# Side-chain swaps in a minibinder against an archaeal hydrolase-family protein

The target was a gamma-glutamyl-gamma-aminobutyrate hydrolase family protein from Archaeoglobaceae, or possibly one domain of it: MIIAAIKNHPAEGLGYLEEIFSKEGVEFYYVEAYSNPKIADFDALVILGGPMGVYEAEKYPFLKWEMELVRKMYRDKPVFGICLGAQLIAAALGARVYPYIREVGWRKVRRIADVPLPEEIEVFQWHGDTFDLPENARLIYEGEEVRNQCFIVDKAFAMQFHIEMTFELIEKWVSREKTLSEDEKRKIIEESREKIKAHNELCKKFVEFFFTL

The starting design was a 66-residue minibinder: GLEDFDFEALDEIDLDDEESMSAYFKEQFGLYDVDDEDFMEILMYLQKRKGLSSEQANKLYNIYEQ

The predicted pose of the binder on its target:
């Protein structure tokens, strides 16, 4: 199995997914959308996060290219979308993506579909945009403040939350974030120490489920 | 922010001269308090005007991250 991983920003790579893929003997390569992207053969696609909004596609033309790719292949090959990647899948399939409630840090989400994933999970959030569900989408997880957290359409598996985080990535993101107070930063770091191991085990379950698509 | 940023000045930067590039961008990123979105605007301008290899994009990000 070969995974093409679309990277929309230098700071947002596969994270813990890279460890999972390496341990499972899954081959992957990055497609850096911001640097003359070239995509080769692949069996599955991962679309990573980034600071852009989907509605900024004129400013960031590679977002249009990604949405076209999703439209061509999401019925035939699995697509795993994280944060911006989920929003791109939603938009590619005709759903609106727009600014909404900002979620930064750990949040609980609840499974509402009959799939082999845990019922209640705590996930790491870092976003300000949300999406409507595409036509024929199956909502998998819902949140309290932001309802649409994870959905499936055909072979596309999309999640608003950052399932791929490592503790080191969280530290980097928190340290650079200018809109958080020192108390907020400390709280996120403390929670992450407590929750990251379980979150990484959850990431393994999400990948296992993704490989069944 | 980039409100007053001189994007045209970027046309003159030699992306292969690491010392000159590093000094220039370190100063500009600090002067304009560049954030992740601002960084992407600069990156995309350079990509459009001059082309960027993955190596050049990563070097630029390493400067910004500092």
């Amino acid at each position: 199995m070969i995974i093409a991983a679309i990277k929309n920003h230098p700071a947002e790579g596969l994270g813990y997914l890279e460890e999972i893929f390496s341990k499972e003997g899954v081959e992957f390569y990055y497609v850096e959308a911001y640097s003359n992207p070239k995509i080769a053969d692949f069996d599955a696609l991962v679309i990573l996060g980034g600071p852009m909004g989907v509605y900024e596609a004129e400013k960031y033309p590679f977002l249009k290219w990604e949405m076209e790719l999703v439209r061509k292949m999401y019925r035939d090959k699995p697509v795993f979308g994280i944060c911006l990647g989920a929003q791109l899948i939603a938009a590619a399939l005709g759903a609106r993506v727009y600014p909404y409630i900002r979620e930064v840090g750990w949040r609980k989400v609840r499974r509402i579909a009959d799939v082999p994933l845990p019922e209640e999970i705590e996930v790491f959030q870092w976003h300000g945009d949300t999406f409507d569900l595409p036509e024929n989408a199956r909502l998998i997880y819902e949140g309290e403040e932001v309802r649409n957290q994870c959905f499936i359409v055909d072979k596309a598996f999309a999640m608003q939350f950052h399932i791929e985080m490592t503790f080191e990535l969280i530290e980097k993101w928190v340290s650079r974030e200018k809109t958080l107070s020192e108390d907020e930063k400390r709280k996120i770091i403390e929670e992450s120490r407590e929750k990251i191991k379980a979150h990484n085990e959850l990431c393994k379950k999400f990948v296992e489920f993704f490989f069944t698509l | 922010g980039l409100e007053d940023f001189d994007f045209e000045a970027l046309d003159e930067i030699d992306l292969d001269d690491e010392e000159s590039m590093s000094a220039y961008f370190k100063e500009q990123f600090g002067l304009y308090d560049v954030d992740d979105e601002d960084f992407m605007e600069i990156l995309m301008y350079l990509q459009k005007r001059k082309g960027l290899s993955s190596e050049q994009a990563n070097k630029l990000y390493n400067i910004y991250e500092q």

The site included the target's His9, Pro10 and Ala11 loop, the stretch from Glu32 to Asn36, and a patch formed by Pro51, Met52, Tyr60 and Phe62. Target Glu56, Lys59, Lys172, Arg176 and Lys178 added charge. The binder met this surface mainly with helices 3 and 4.

Nothing here was measured experimentally; all structures and effects on binding are computational predictions. Each step made one swap in the reference, meaning the best design up to that point, and was judged against it.

## Acidic residues on the binder

Step 1 swapped binder Glu37 to Phe, and predicted binding was about the same. On helix 3, Glu37 had sat close to the like charge of target Glu56. Phenylalanine removed that charge, but the variant could not be placed reliably, so its contacts offered no explanation. The starting design remained the reference.

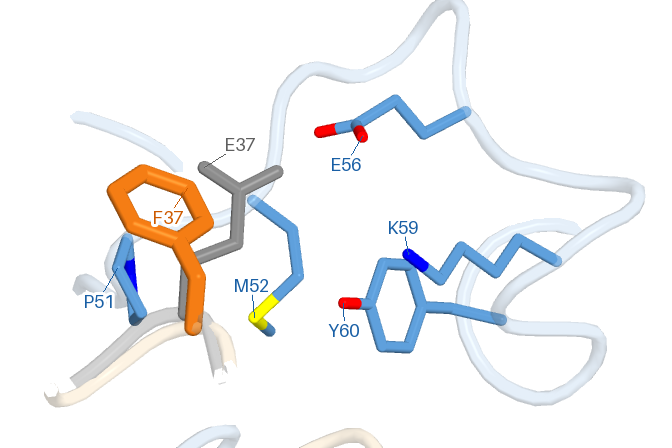
Binder Glu37 to Phe, with the old side chain in gray, the new one in orange, and target Pro51, Met52, Glu56, Lys59 and Tyr60 in blue. These views use one predicted model apiece and draw its polar contacts as dashes; only those that persist from model to model count as bonds in the text.

In step 2, binder Glu3 to Asp left the ranking essentially unchanged. Neither side chain kept up any contact with the target from this loop position, so shortening it presumably mattered little. The swap was not kept.

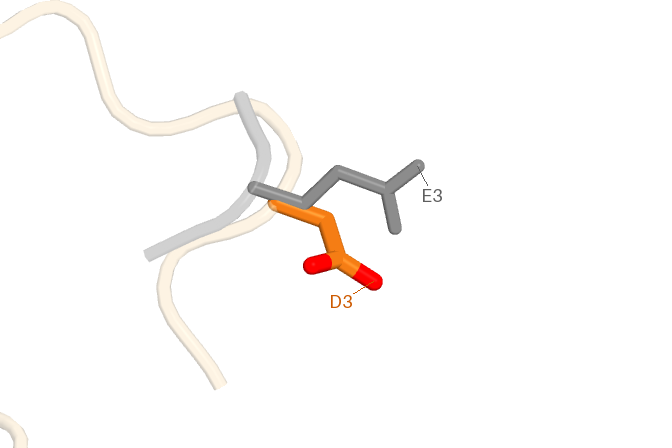
Binder Glu3 to Asp, with no target residue near enough to draw.

Binder Glu41 to Gln, in step 3, brought no clear predicted gain or loss. Glu41, on helix 3, had rested against target Lys59 and formed a salt bridge with it, whereas the neutral glutamine only grazed it. Binder Asp36 also lost contact with target Pro51. However, binder Glu37 picked up a salt bridge to Lys59, which may have compensated. Glu41 stayed.

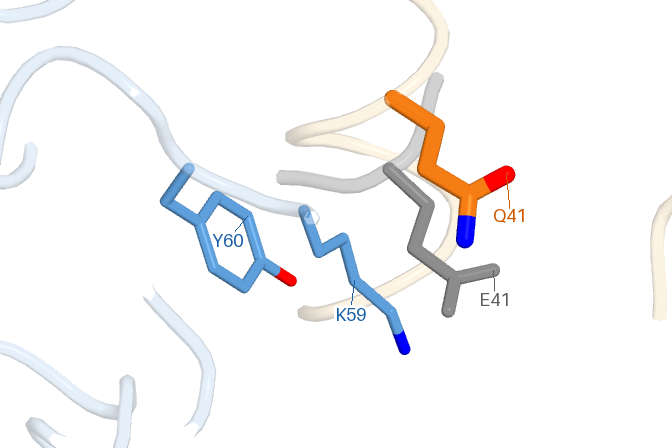
Binder Glu41 to Gln beside target Lys59 and Tyr60.

## Side chains around the target's His9 loop

Step 4 changed binder Met40 to Gln, and predicted binding was weaker. The methionine had reached from helix 3 to target His9, Met52 and Tyr60. A polar amide of similar length may have been poorly suited to these largely nonpolar surroundings, although the variant's pose was too uncertain to confirm that. The swap was dropped.

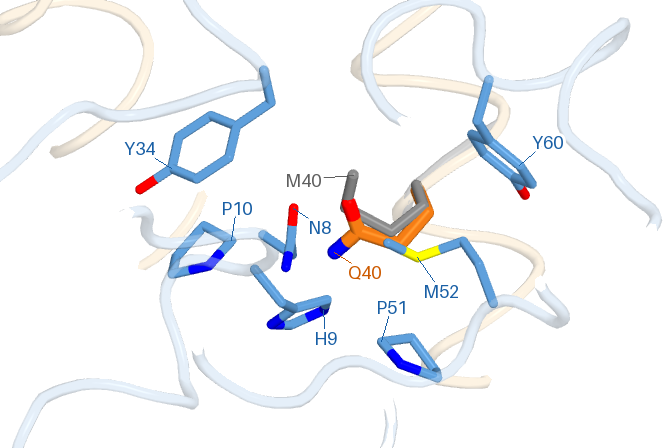
Binder Met40 to Gln, overlaid on the earlier design's pose, among target residues including His9, Tyr34, Met52 and Tyr60.

With binder Met40 to Tyr, step 5 ranked lower than the reference. No dependable pose showed what became of the contacts with target His9, Met52 and Tyr60. A large, rigid ring may have needed more room than the flexible methionine had. The reference was unchanged.

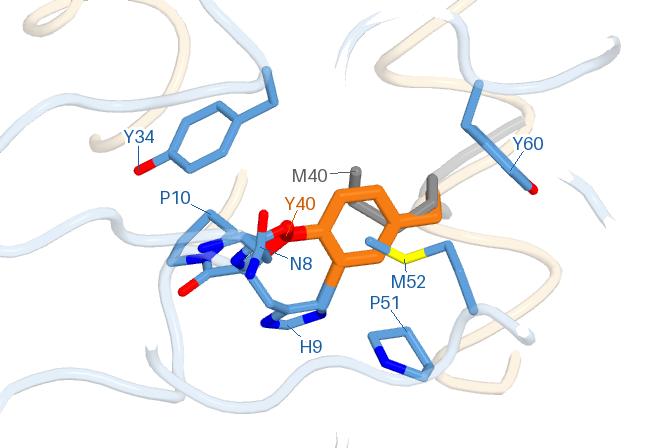
Binder Met40 to Tyr among target residues including His9, Tyr34, Met52 and Tyr60.

Step 6, binder Tyr61 to Asn, was predicted to diminish binding. The tyrosine on helix 4 had lain against target His9, Pro10 and Ala11. Small, polar asparagine probably could not replace a broad ring on that loop, but the variant's placement was uncertain. It was set aside.

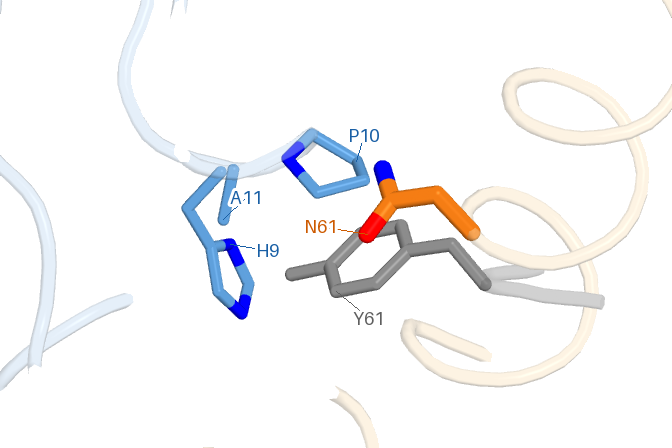
Binder Tyr61 to Asn next to target His9, Pro10 and Ala11.

## The charged end of helix 3

In step 7, binder Asp36 to His ranked about level with the reference. The aspartate had touched target Pro51 and formed a salt bridge with Arg176. Histidine instead leaned on target His9 and made a backbone hydrogen bond with it, while binder Tyr64 gained a backbone hydrogen bond to target Arg176. The old and new contacts seemed to be of similar worth, and Asp36 was retained.

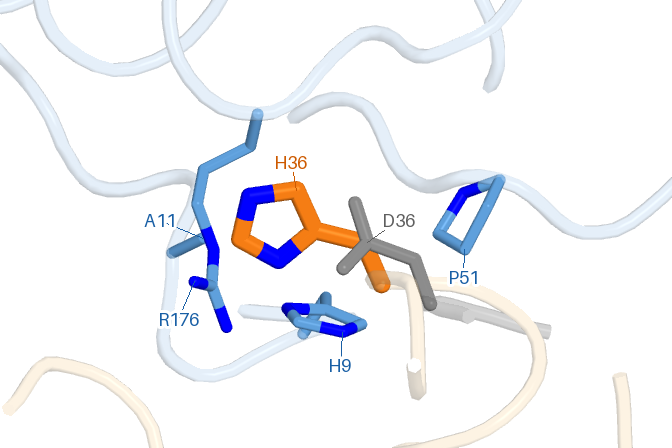
Binder Asp36 to His with target His9, Ala11, Pro51 and Arg176.

Step 8 swapped binder Glu37 to Lys, and the modelled interface improved. Where glutamate had put a negative charge near target Glu56, lysine formed a salt bridge with it and also lay against target Pro51. Elsewhere, binder Asp36 gained contact with target His9, and binder Met40 lost contact with target Met52. Since uncharged phenylalanine had made no clear difference, the benefit probably came from supplying an opposite charge as well as removing repulsion. The Lys37 design became the reference.

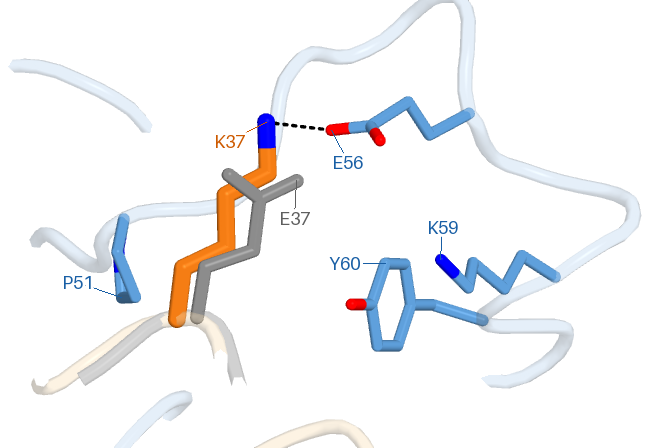
Binder Glu37 to Lys with target Pro51, Glu56, Lys59 and Tyr60.

## Helix 3 along the target's Tyr34 loop

Binder Gln47 to Asn, in step 9, left predicted binding much as it was. In this reference, the glutamine rested against target Ser35; the shorter asparagine hydrogen-bonded to target Asn36 instead. Either amide apparently found a partner on this polar stretch. Gln47 remained.

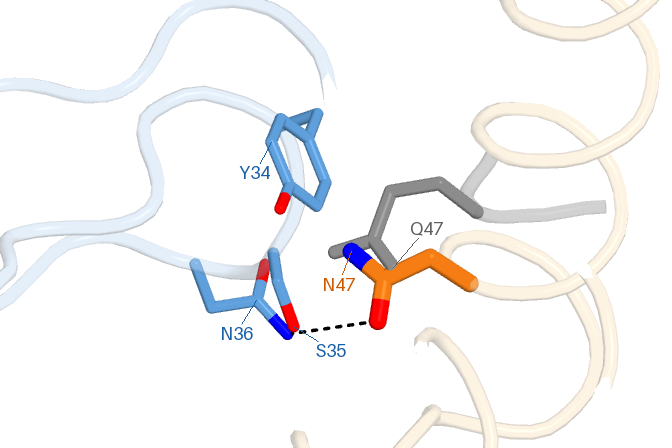
Binder Gln47 to Asn beside target Tyr34, Ser35 and Asn36.

Step 10 took binder Met40 to Ala and gave a large predicted gain. Methionine had by then been in contact with target His9, Tyr34 and Phe62, while alanine only brushed His9, Met52 and Tyr60. Binder Tyr61 also gained a hydrogen bond to target Arg176.

These contacts alone did not account for so large a change. One reading, consistent with the glutamine and tyrosine results, was that longer side chains crowded this spot and a methyl group let the helix settle better. Ala40 was carried forward with Lys37.

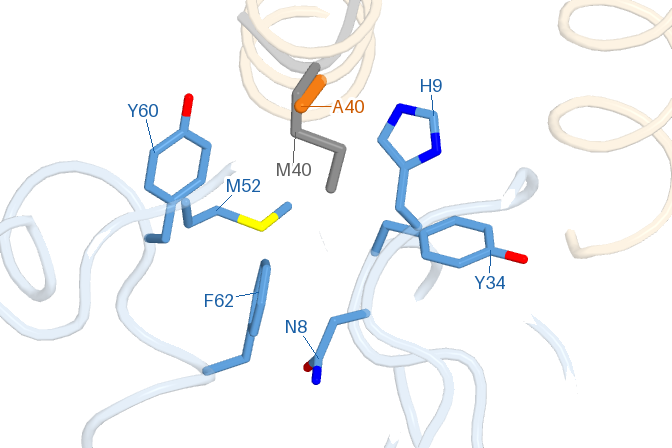
Binder Met40 to Ala among target residues including His9, Tyr34, Met52, Tyr60 and Phe62.

When step 11 changed binder Gln47 to Trp, the modelled interface deteriorated. Glutamine had touched target Ser35 and Asn36; tryptophan kept the Ser35 contact and hydrogen-bonded to Asn36. Binder Lys48 gained contact with target Pro61, and binder Leu52 gained a backbone hydrogen bond to Asn36, but binder Asp36 lost its hold on target Pro51. The bulky ring may have shifted the helix at a cost that the added contacts did not repay. The swap was not kept.

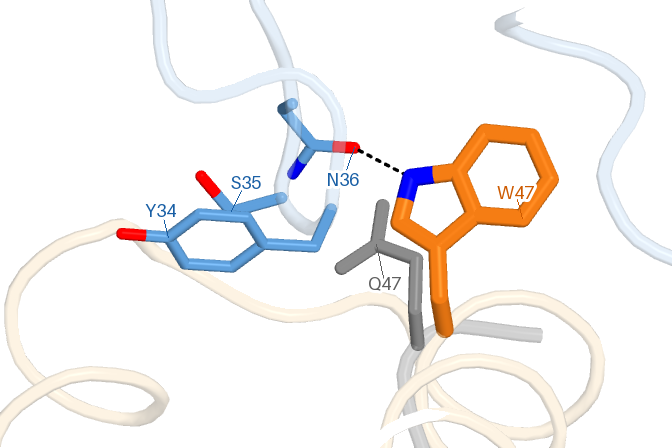
Binder Gln47 to Trp beside target Tyr34, Ser35 and Asn36.

## Helix 4 against target Pro10 and Ala11

Step 12, binder Tyr61 to Trp, made no appreciable difference to the ranking. Tryptophan still covered target His9, Pro10 and Ala11, and it leaned on Arg176 in place of hydrogen-bonding to it. Contacts between binder Asp36 and target Pro51, and between binder Gln47 and target Asn36, were lost. The larger ring seemed to be tolerated without net benefit, and it was not adopted.

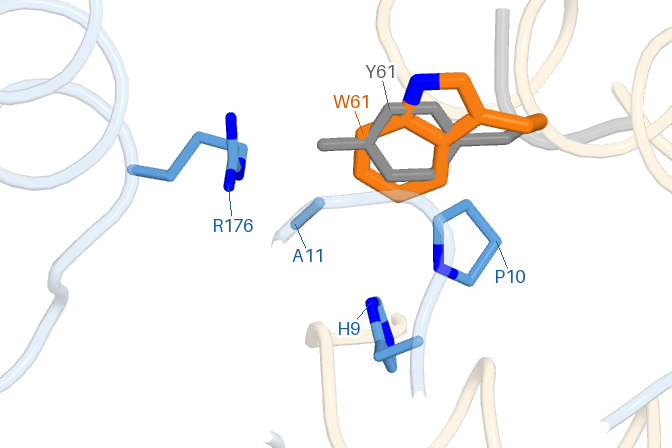
Binder Tyr61 to Trp with target His9, Pro10, Ala11 and Arg176.

In step 13, binder Tyr61 to Phe was predicted to boost binding. The ring stayed against target Pro10 and Ala11 but gave up the His9 contact and, lacking a hydroxyl, the hydrogen bond to Arg176. That arginine formed a salt bridge with binder Glu65, while binder Gln47 lost contact with target Asn36.

Taken together, the swaps here suggested that the loop favored an aromatic ring, with no need for extra bulk or a polar group. Removing the hydroxyl may also have freed Arg176 for a charged partner. Phe61 joined Lys37 and Ala40 in the reference.

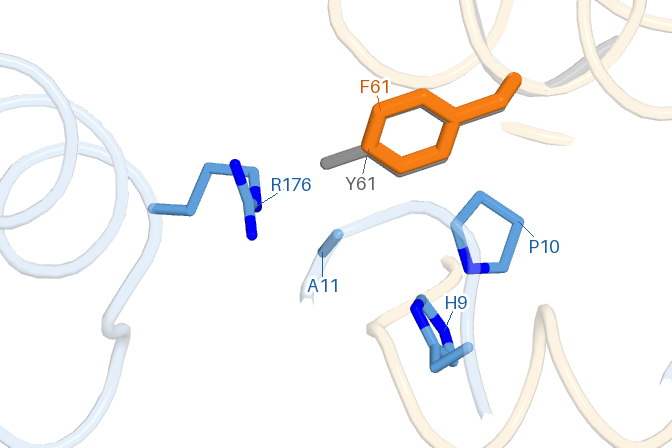
Binder Tyr61 to Phe with target His9, Pro10, Ala11 and Arg176.

## Helix 3 near target Tyr60 and Ser35

Step 14 swapped binder Met44 to Ala, and predicted binding was stronger. Methionine had touched target Tyr60 and Phe62; alanine kept only Tyr60, and binder Gln47 gained contact with target Tyr34. Position 44 lay one helical turn from position 40, so trimming it may likewise have helped that face fit the target's aromatic residues. Ala44 entered the reference.

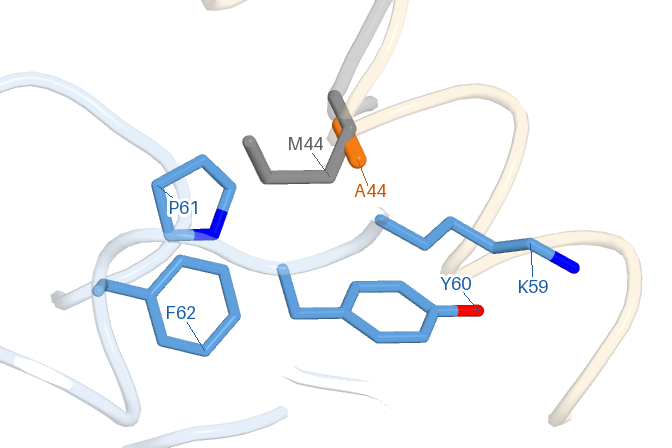
Binder Met44 to Ala near target Lys59, Tyr60, Pro61 and Phe62.

Binder Gln47 to Val, in step 15, produced a large predicted loss. In this reference, glutamine hydrogen-bonded to the backbone of target Ala33 and Ser35 and lay against Tyr34 and Ser35. Valine made only glancing contact with Tyr34, Ser35 and Asn36, and the hydrogen bond between the backbones of binder Leu52 and target Asn36 disappeared. The short, branched side chain probably lacked both the reach and the polar groups this loop favored. Gln47 was retained.

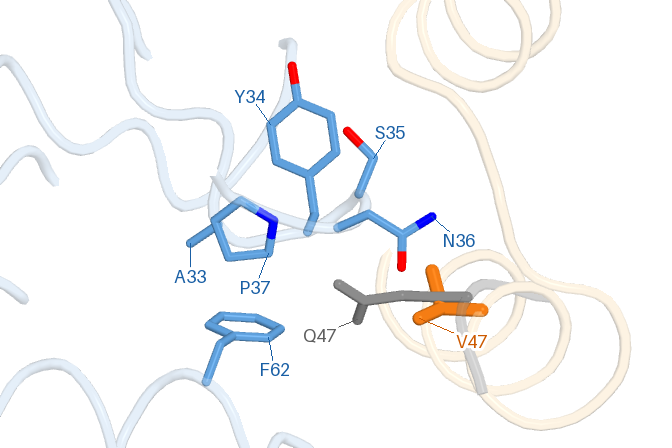
Binder Gln47 to Val with target Ala33, Tyr34, Ser35, Asn36, Pro37 and Phe62.

## The assembled interface

The best design overall came from step 14: GLEDFDFEALDEIDLDDEESMSAYFKEQFGLYDVDDKDFAEILAYLQKRKGLSSEQANKLFNIYEQ

It combined Glu37 to Lys, Met40 to Ala, Met44 to Ala and Tyr61 to Phe. It ranked far higher than the starting design, and its interface was predicted with confidence.

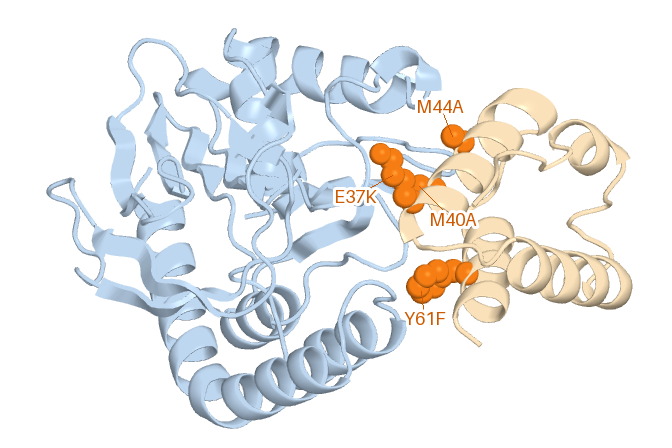
The whole final complex, with the target in pale blue, the binder in pale orange and the side chains that differ from the start as orange spheres.

Against this target, the predictions favored small side chains on the face of helix 3 that met target Tyr60, with alanine at binder positions 40 and 44. They also favored a positive charge at binder position 37 to pair with target Glu56, a hydrogen-bonding amide at 47 for the target's Ala33 to Asn36 loop, and an aromatic ring at 61, preferably phenylalanine, against target Pro10 and Ala11.

The model also paired binder Asp33 with target Lys178, binder Glu41 with target Lys59, and binder Asp36 and Glu65 with target Arg176, although the acids at 36 and 41 had each been replaceable in the starting design. Binder Phe39, Leu43 and Ala57 supplied nonpolar contacts across target Pro10 and Tyr34 but were never varied.

The predictions argued against long or bulky side chains at binder positions 40 and 44, an acid at 37, a small polar residue at 61, and either a large ring or a short nonpolar branch at 47.